The target was a DUF3848 domain-containing protein from Clostridiaceae bacterium.

Target sequence: MEEKIRQELYSKMEKELKDYKDSLKSKTPEEIMNSAYQLALKEEMICNFYPECLIYDIEDIKRLNKKSQPLQELYDDWMDSDMNINQLLEDNINDYFLKLKDEQEKKKNNRER

Starting antibody Fv, heavy chain (HC) and light chain (LC) each numbered sequentially: VH: DVQLVESGGGLVQPGGSLRLSCTVSGIDVDDYPFTWVRQAPGKGLEYIGYIYDDGSADYADSVKGRFTISKDTSKNTVYLQMNSLRAEDTAVYYCARQNYKPLAFDLWGQGTLVTVSS VL: DIQMTQSPSTLSASVGDRVTITCQSSQNFSRGFSLSWYQQKPGKAPKLLIYWTSKLQSGVPSRFSGSGSGTEFTLTISSLQPDDFATYYCAGARIGEPWTFGQGTKLEIK

Structure prediction before any mutation:
């Protein structure tokens, strides 16, 4: 019962993703490149909805399953939100710079020994 | 128990047409996607196409425009209509179900042989 | 289209051996990629062994395992049994895109 509802939502999302990818095939290379973020995000989002993935409560799955294009709904909500991917990038790049600094300090210490 | 049984294979001349059937029992043909996969004699498996549970279909480039996948809910059957057949289409044709839980082809029929020869 | 290349094409091994079959994809894969492994015996339909790269299908012996990421995926049989004589195929697809099978690896038991 709940398994079938999760399967229905996933099947709808899989078809939706296929249709989105097919719609890009008729577009110019520039338009396709401008769509890269949306494509990547939808591919990530669908992975949270595999029927074996029980992250979300069944009542929330039922609510989303009422939408004809659930991936588009999630994408539009993401783009409408006050999300800032730049903070994640900044943090990750800072972590990488700390790694580089540590590597440089190790080389410097080895030469002075 | 769940079974997929292919039928409709046989000998056909190049340029001819043939329709294969995949009769499904134990599950509803509308609850899962189904695929057709072929295997030429002594060769590997080749994906042909996929029919979604809503009845829409997708195809491999090698057969696009020549093959059509459809289904009949009242007969619980998936079809493969093959047109403009070529010698290269000679193969055993399998139908398979995609299960969403393992997201793979977990049920296969026994296959039906199609021979395209002058 | 994605190409899946298996190696070796033929493998001979003895009962009890550890064997590894490799499948390489023509594209680097992110999360939206499904990879599965199938066993096929002569005159029989393929049988699902592994899905989602590493998950064991129900009823498949635990000596079978899968791993991999990016472009390289492997099927391992930890202790080869006489029943494992067969041809093995990988299959992959990005979600919403057509599936592609590898060309197969024939496992012959010495």
């Amino acid at each position: 019962m709940e398994e079938k509802i999760r399967q229905e939502l996933y099947s709808k999302m899989e078809k939706e993703l296929k249709d989105y990818k097919d719609s890009l095939k008729s577009k110019t290379p520039e338009e396709i490149m401008n769509s890269a973020y949306q494509l990547a995000l939808k591919e990530e989002m669908i992975c949270n909805f595999y029927p074996e993935c029980l992250i979300y409560d069944i009542e929330d799955i039922k609510r989303l399953n009422k939408k004809s294009q659930p991936l588009q709904e999630l994408y539009d909500d993401w783009m409408d939100s006050d999300m800032n991917i730049n903070q994640l990038l900044e943090d990750n790049i800072n972590d990488y710079f700390l790694k580089l600094k540590d590597e440089q300090e190790k080389k410097k210490n080895n030469r002075e020994r | 128990d769940v079974q997929l049984v292919e039928s409709g294979g046989g000998l056909v001349q190049p340029g001819g047409s043939l329709r294969l059937s995949c009769t499904v029992s134990g599950i509803d043909v509308d609850d899962y996607p189904f695929t057709w996969v072929r295997q030429a004699p002594g060769k590997g498996l080749e994906y042909i196409g996929y029919i979604y549970d809503d009845g829409s279909a997708d195809y491999a480039d090698s057969v696009k425009g020549r093959f059509t996948i459809s289904k009949d809910t009242s007969k619980n059957t998936v079809y493969l209509q093959m047109n403009s057949l070529r010698a290269e289409d000679t193969a055993v044709y399998y139908c398979a179900r995609q299960n969403y839980k393992p997201l793979a082809f977990d049920l296969w029929g026994q296959g039906t042989l199609v021979t395209v020869s002058s | 289209d994605i190409q899946m290349t298996q190696s070796p094409s033929t493998l001979s091994a003895s009962v009890g051996d550890r064997v590894t079959i490799t499948c390489q994809s023509s594209q680097n894969f992110s999360r939206g990629f499904s990879l599965s492994w199938y066993q096929q015996k002569p005159g029989k339909a393929p049988k699902l062994l592994i899905y989602w790269t590493s998950k064991l299908q129900s009823g498949v012996p635990s000596r079978f395992s899968g791993s991999g990421s990016g472009t390289e995926f492997t099927l391992t049989i930890s202790s080869l049994q006489p029943d494992d004589f067969a041809t093995y195929y990988c299959a992959g697809a990005r979600i919403g895109e057509p599936w592609t099978f590898g060309q197969g690896t024939k496992l012959e038991i010495k």

All structures, and every call on whether binding rose, fell or held steady, were computed rather than measured.

The first variant put lysine in place of HC Pro102 in CDR-H3 and methionine in place of LC Gly96 in CDR-L3. Predicted binding was reduced. The proline had grazed target Glu52, and the glycine target Glu14, Lys18 and Lys21. The variant could not be placed reliably, perhaps because replacing a rigid proline or a flexible glycine reshaped a loop.

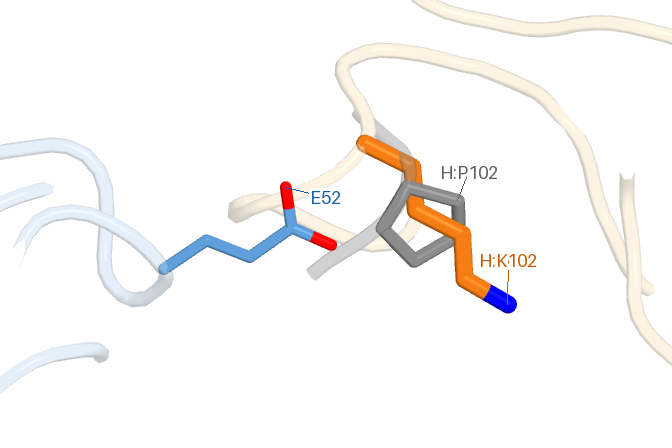
Lysine (orange) in place of HC Pro102 (gray), overlaid on the parent's pose, with target Glu52 (blue). Dashes in these pictures mark polar contacts in a single prediction; only those that persist from model to model count as bonds in the text.

Glycine in place of HC Asp53 in CDR-H2, with glutamate in place of HC Leu103 in CDR-H3, reduced predicted binding. The aspartate had hydrogen-bonded to target Ser11, while the leucine had rested against target Tyr10 and Tyr50. No dependable complex emerged, but a carboxylate probably suited that aromatic patch poorly.

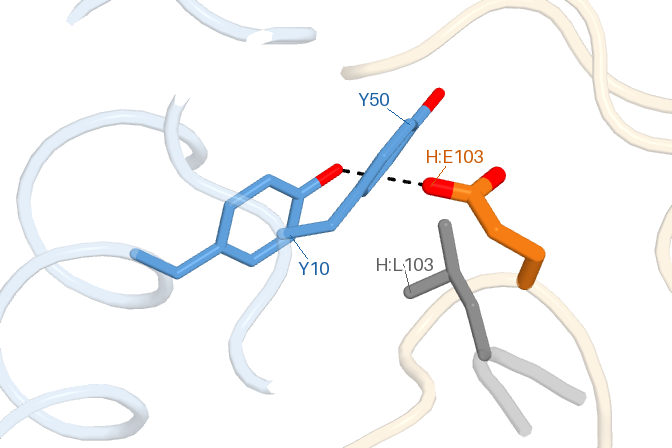
Glutamate in place of HC Leu103, with target Tyr10 and Tyr50.

Next came isoleucine in place of HC Tyr32 in CDR-H1 and aspartate in place of HC Tyr100 in CDR-H3. Predicted binding was reduced. HC Tyr32 had only brushed target Gln7, but HC Tyr100 had covered target Gln7, Tyr10, Ser11 and Pro51 and hydrogen-bonded to the serine. Losing that ring seemed the likelier cause, although the new arrangement was uncertain.

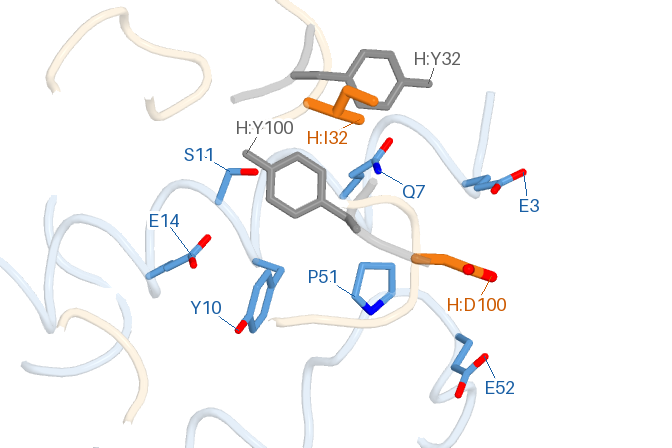
Aspartate in place of HC Tyr100 and isoleucine in place of HC Tyr32, with target residues including Gln7, Tyr10, Ser11 and Pro51.

With aspartate in place of HC Pro33 in CDR-H1 and isoleucine in place of HC Asp53, predicted binding was improved. Where the proline had made no steady contact, HC Asp33 hydrogen-bonded to target Ser11, despite the nearby negative charge of target Glu14. HC Ile53 lay against target Gln7, Glu8 and Ser11 and bonded to the serine through its backbone. Elsewhere, HC Asp58 gained a salt bridge to target Lys18, while HC Asp54 lost one to target Lys15. The added packing and hydrogen bonding plausibly helped, and both substitutions entered the parent sequence.

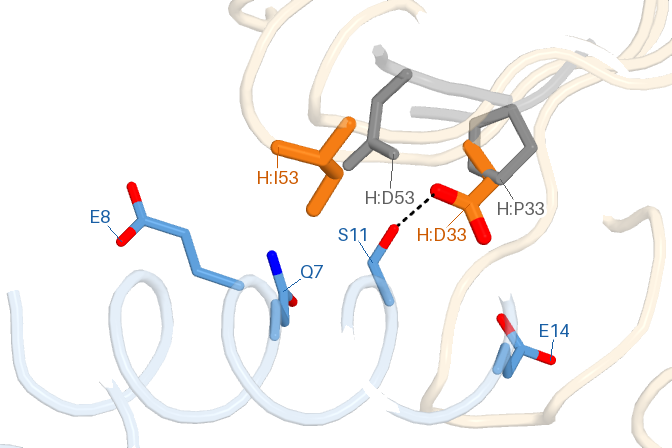
Isoleucine in place of HC Asp53 and aspartate in place of HC Pro33, with target Gln7, Glu8, Ser11 and Glu14.

Valine in place of LC Ile95 in CDR-L3 improved predicted binding and was carried forward. Like isoleucine, it nestled against target Leu17, Ile46 and Tyr50, with a backbone hydrogen bond to target Lys21. It also met target Glu43, while HC Asp31 lost its bond to target Gln7 and HC Lys101 its packing against target Glu52. These small shifts did not clearly explain the gain.

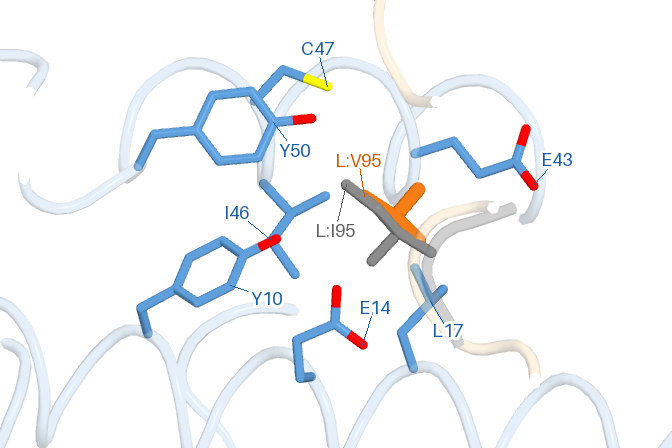
Valine in place of LC Ile95, with target residues including Leu17, Glu43, Ile46 and Tyr50.

A CDR-H2 variant combined tryptophan in place of HC Tyr52 with glycine in place of HC Ala57. Predicted binding was sharply reduced. The tyrosine had leaned on target Glu14 and Lys15, whereas the alanine had scarcely reached that lysine. With no trustworthy pose, an oversized ring and a loosened backbone both remained possible causes.

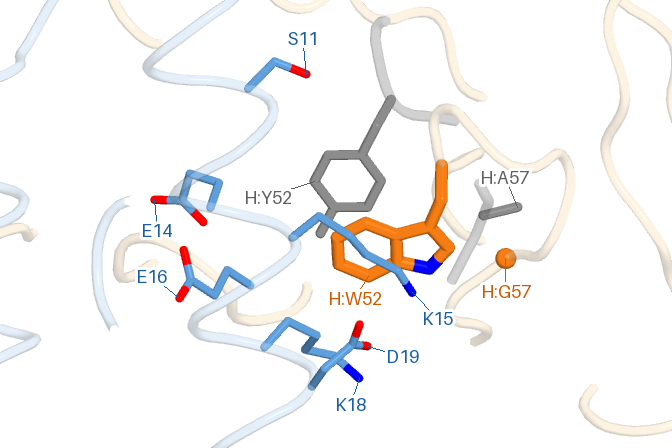
Tryptophan in place of HC Tyr52 and glycine in place of HC Ala57, overlaid on the parent's pose, with target residues including Glu14 and Lys15.

In CDR-L3, serine in place of LC Arg94 and leucine in place of LC Gly96 greatly reduced predicted binding. The arginine had formed a salt bridge with target Glu43, and the glycine backbone a hydrogen bond with target Glu14. The variant found no convincing position, possibly because leucine crowded a spot where the backbone approached the target closely.

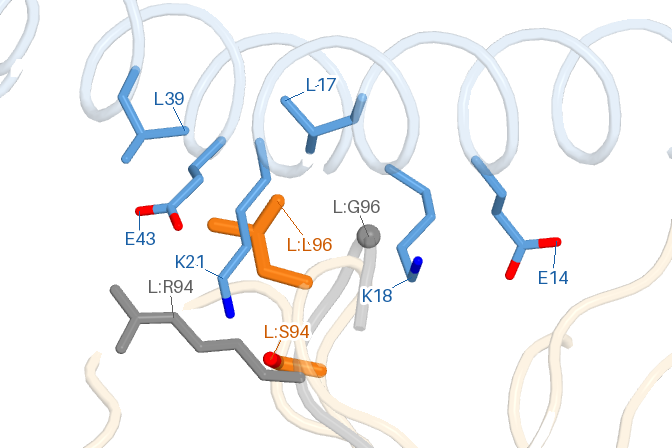
Leucine in place of LC Gly96 and serine in place of LC Arg94, with target residues including Glu14, Lys21 and Glu43.

Phenylalanine in place of HC Gln98 in CDR-H3 was paired with glutamine in place of LC Arg94. Predicted binding was improved, and both joined the parent sequence. Neither residue at HC 98 touched the target steadily. LC Gln94 gave up the salt bridge to target Glu43 but also removed a positive charge beside target Lys21. HC Asp31 regained its bond to target Gln7, though some packing against target Tyr10 and Tyr50 disappeared. Either relieved repulsion or an indirect effect on CDR-H3 could have been responsible.

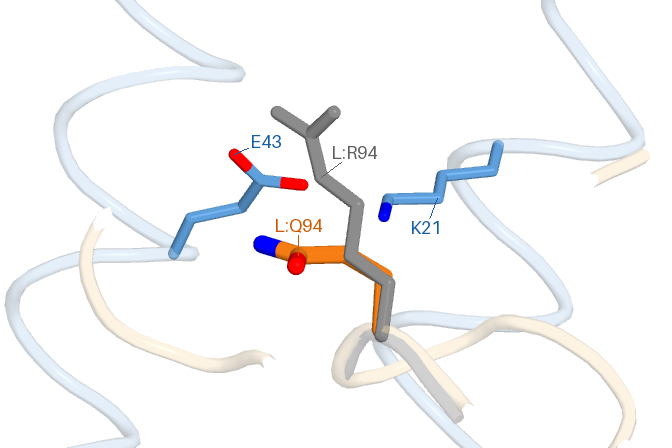
Glutamine in place of LC Arg94, with target Lys21 and Glu43.

Serine in place of LC Phe29 in CDR-L1 left predicted binding essentially unchanged. Neither side chain engaged the target consistently, and the loss of packing between LC Trp52 and target Tyr50 carried no evident cost. The parent sequence kept its phenylalanine.

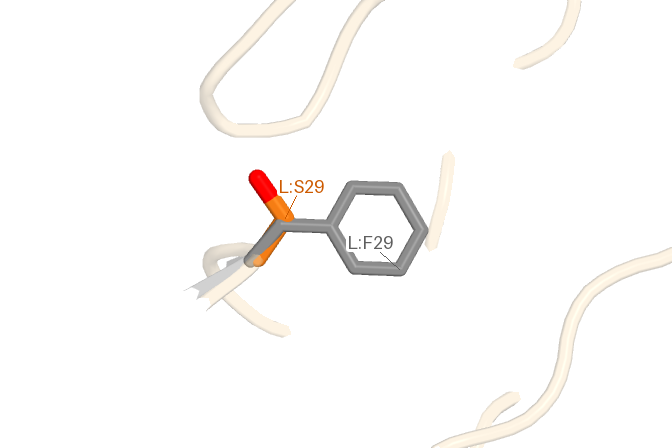
Serine in place of LC Phe29, with no target residue near enough to show.

With glutamine in place of HC Asp33 and tyrosine in place of LC Glu97 in CDR-L3, predicted binding stayed about level. HC Gln33 traded the hydrogen bond to target Ser11 for packing there and bonds to target Gln7 and Glu14. LC Tyr97 lost the salt bridge to target Lys21, but removed a like charge near target Glu43. Gains and losses may have cancelled, and neither substitution was kept.

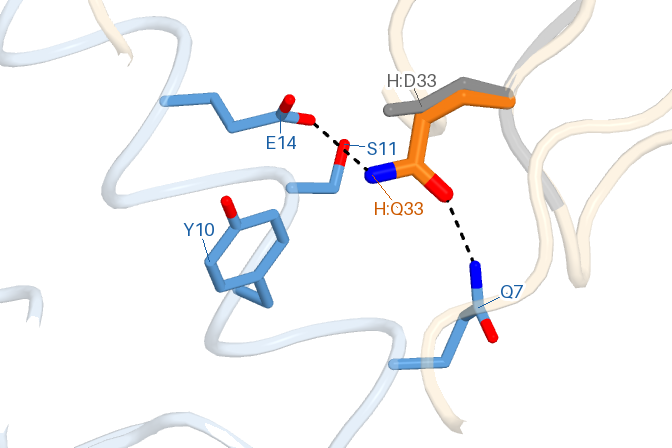
Glutamine in place of HC Asp33, with target Gln7, Tyr10, Ser11 and Glu14.

When serine stood in place of HC Asp31 in CDR-H1, predicted binding was much the same. Serine preserved the backbone bond to target Gln7 but lost the packing and salt bridge with target Lys4. HC Asp28 paired with that lysine instead, which may have compensated. The parent sequence stayed as it was.

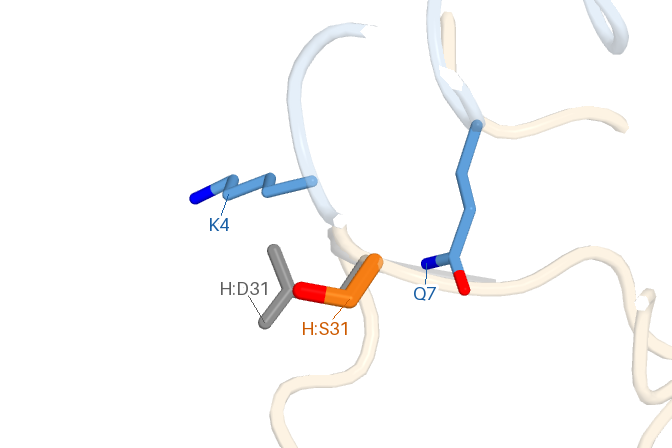
Serine in place of HC Asp31, with target Lys4 and Gln7.

Proline in place of HC Ile53, together with arginine in place of LC Glu97, reduced predicted binding severely. No reliable pose was found. Proline could have disturbed the isoleucine's packing and backbone bond at target Ser11, while arginine reversed the charge that had paired with target Lys21.

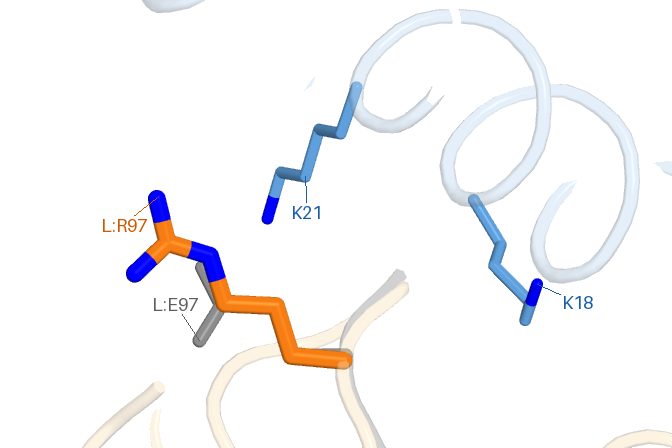
Arginine in place of LC Glu97, with target Lys18 and Lys21.

Another variant carried isoleucine in place of HC Leu103 and glutamate in place of LC Gly32 in CDR-L1. Predicted binding was reduced. Isoleucine still rested on target Tyr50, and glutamate made no lasting contact where glycine had skimmed target Cys47 and Tyr50. The contacts offered little explanation.

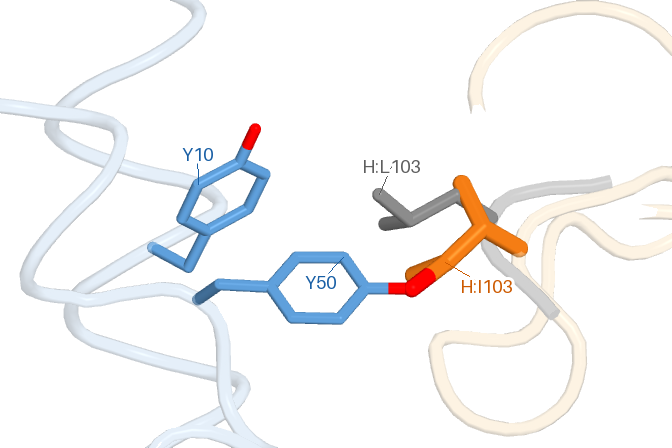
Isoleucine in place of HC Leu103, with target Tyr10 and Tyr50.

Putting isoleucine back in place of LC Val95 left predicted binding roughly unchanged, so valine stayed. Isoleucine held on to target Leu17 and Ile46 and met target Tyr10 instead of Glu43, while LC Gly96 lost its bond to target Glu14. Valine's earlier advantage may have depended on the surrounding sequence, which had since changed.

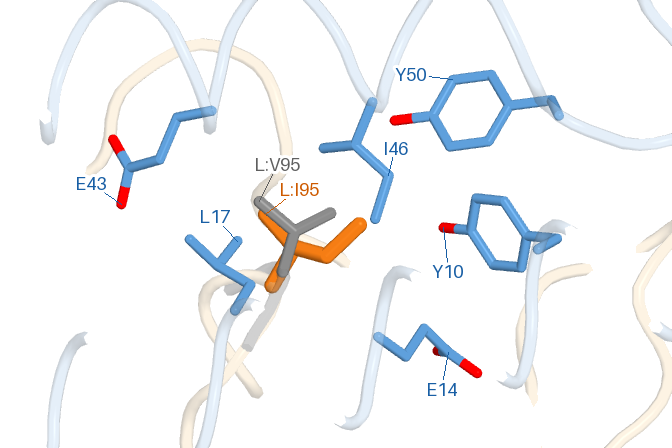
Isoleucine in place of LC Val95, with target residues including Tyr10, Leu17, Glu43 and Ile46.

Glutamate in place of HC Asp33 came with asparagine in place of LC Gly32. Predicted binding was greatly reduced. HC Glu33 still bonded to target Ser11 but sat near the like-charged target Glu14. LC Asn32 bonded to the backbone of target Glu43 and pressed against target Cys47. Meanwhile, LC Val95 lost its packing with target Glu43 and Ile46, and LC Gly96 its bond to target Glu14, suggesting that the new contacts came at the expense of CDR-L3.

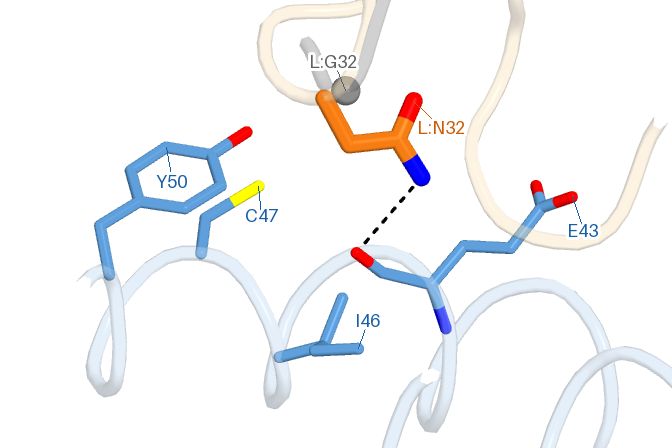
Asparagine in place of LC Gly32, with target Glu43, Ile46, Cys47 and Tyr50.

The best design overall carried HC Asp33, Ile53 and Phe98 with LC Gln94 and Val95. Its predicted binding was greatly improved over the start, and its interface was modelled with moderate confidence.

Final sequence: VH: DVQLVESGGGLVQPGGSLRLSCTVSGIDVDDYDFTWVRQAPGKGLEYIGYIYIDGSADYADSVKGRFTISKDTSKNTVYLQMNSLRAEDTAVYYCARFNYKPLAFDLWGQGTLVTVSS VL: DIQMTQSPSTLSASVGDRVTITCQSSQNFSRGFSLSWYQQKPGKAPKLLIYWTSKLQSGVPSRFSGSGSGTEFTLTISSLQPDDFATYYCAGAQVGEPWTFGQGTKLEIK

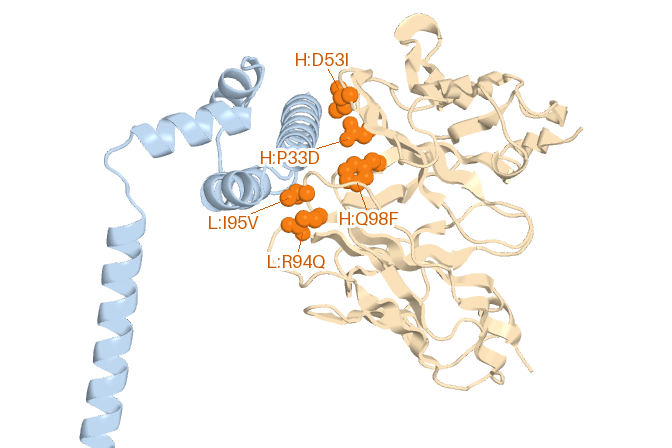
The final complex, with the target pale blue, the binder pale orange and the side chains that differ from the start as orange spheres.

Against this target, the predictions favored packing and hydrogen bonding along the helix from Gln7 to Lys15. These came from aromatic HC Tyr52 and Tyr100, hydrophobic HC Ile53 and a polar residue at HC 33. HC Leu103 and LC Trp52 covered target Tyr50, while valine or isoleucine at LC 95 suited target Leu17 and Ile46. Around that core, acidic HC Asp31, HC Asp58 and LC Glu97 met target lysines and LC Arg31 met target Glu44, though not every salt bridge was needed.

The warnings all came from paired substitutions, so individual blame remained uncertain. The predictions disfavored variants with acids at HC 100 or 103, tryptophan at HC 52, glycine or proline at HC 53, a positive charge at LC 97, or larger residues in place of LC Gly32 and Gly96.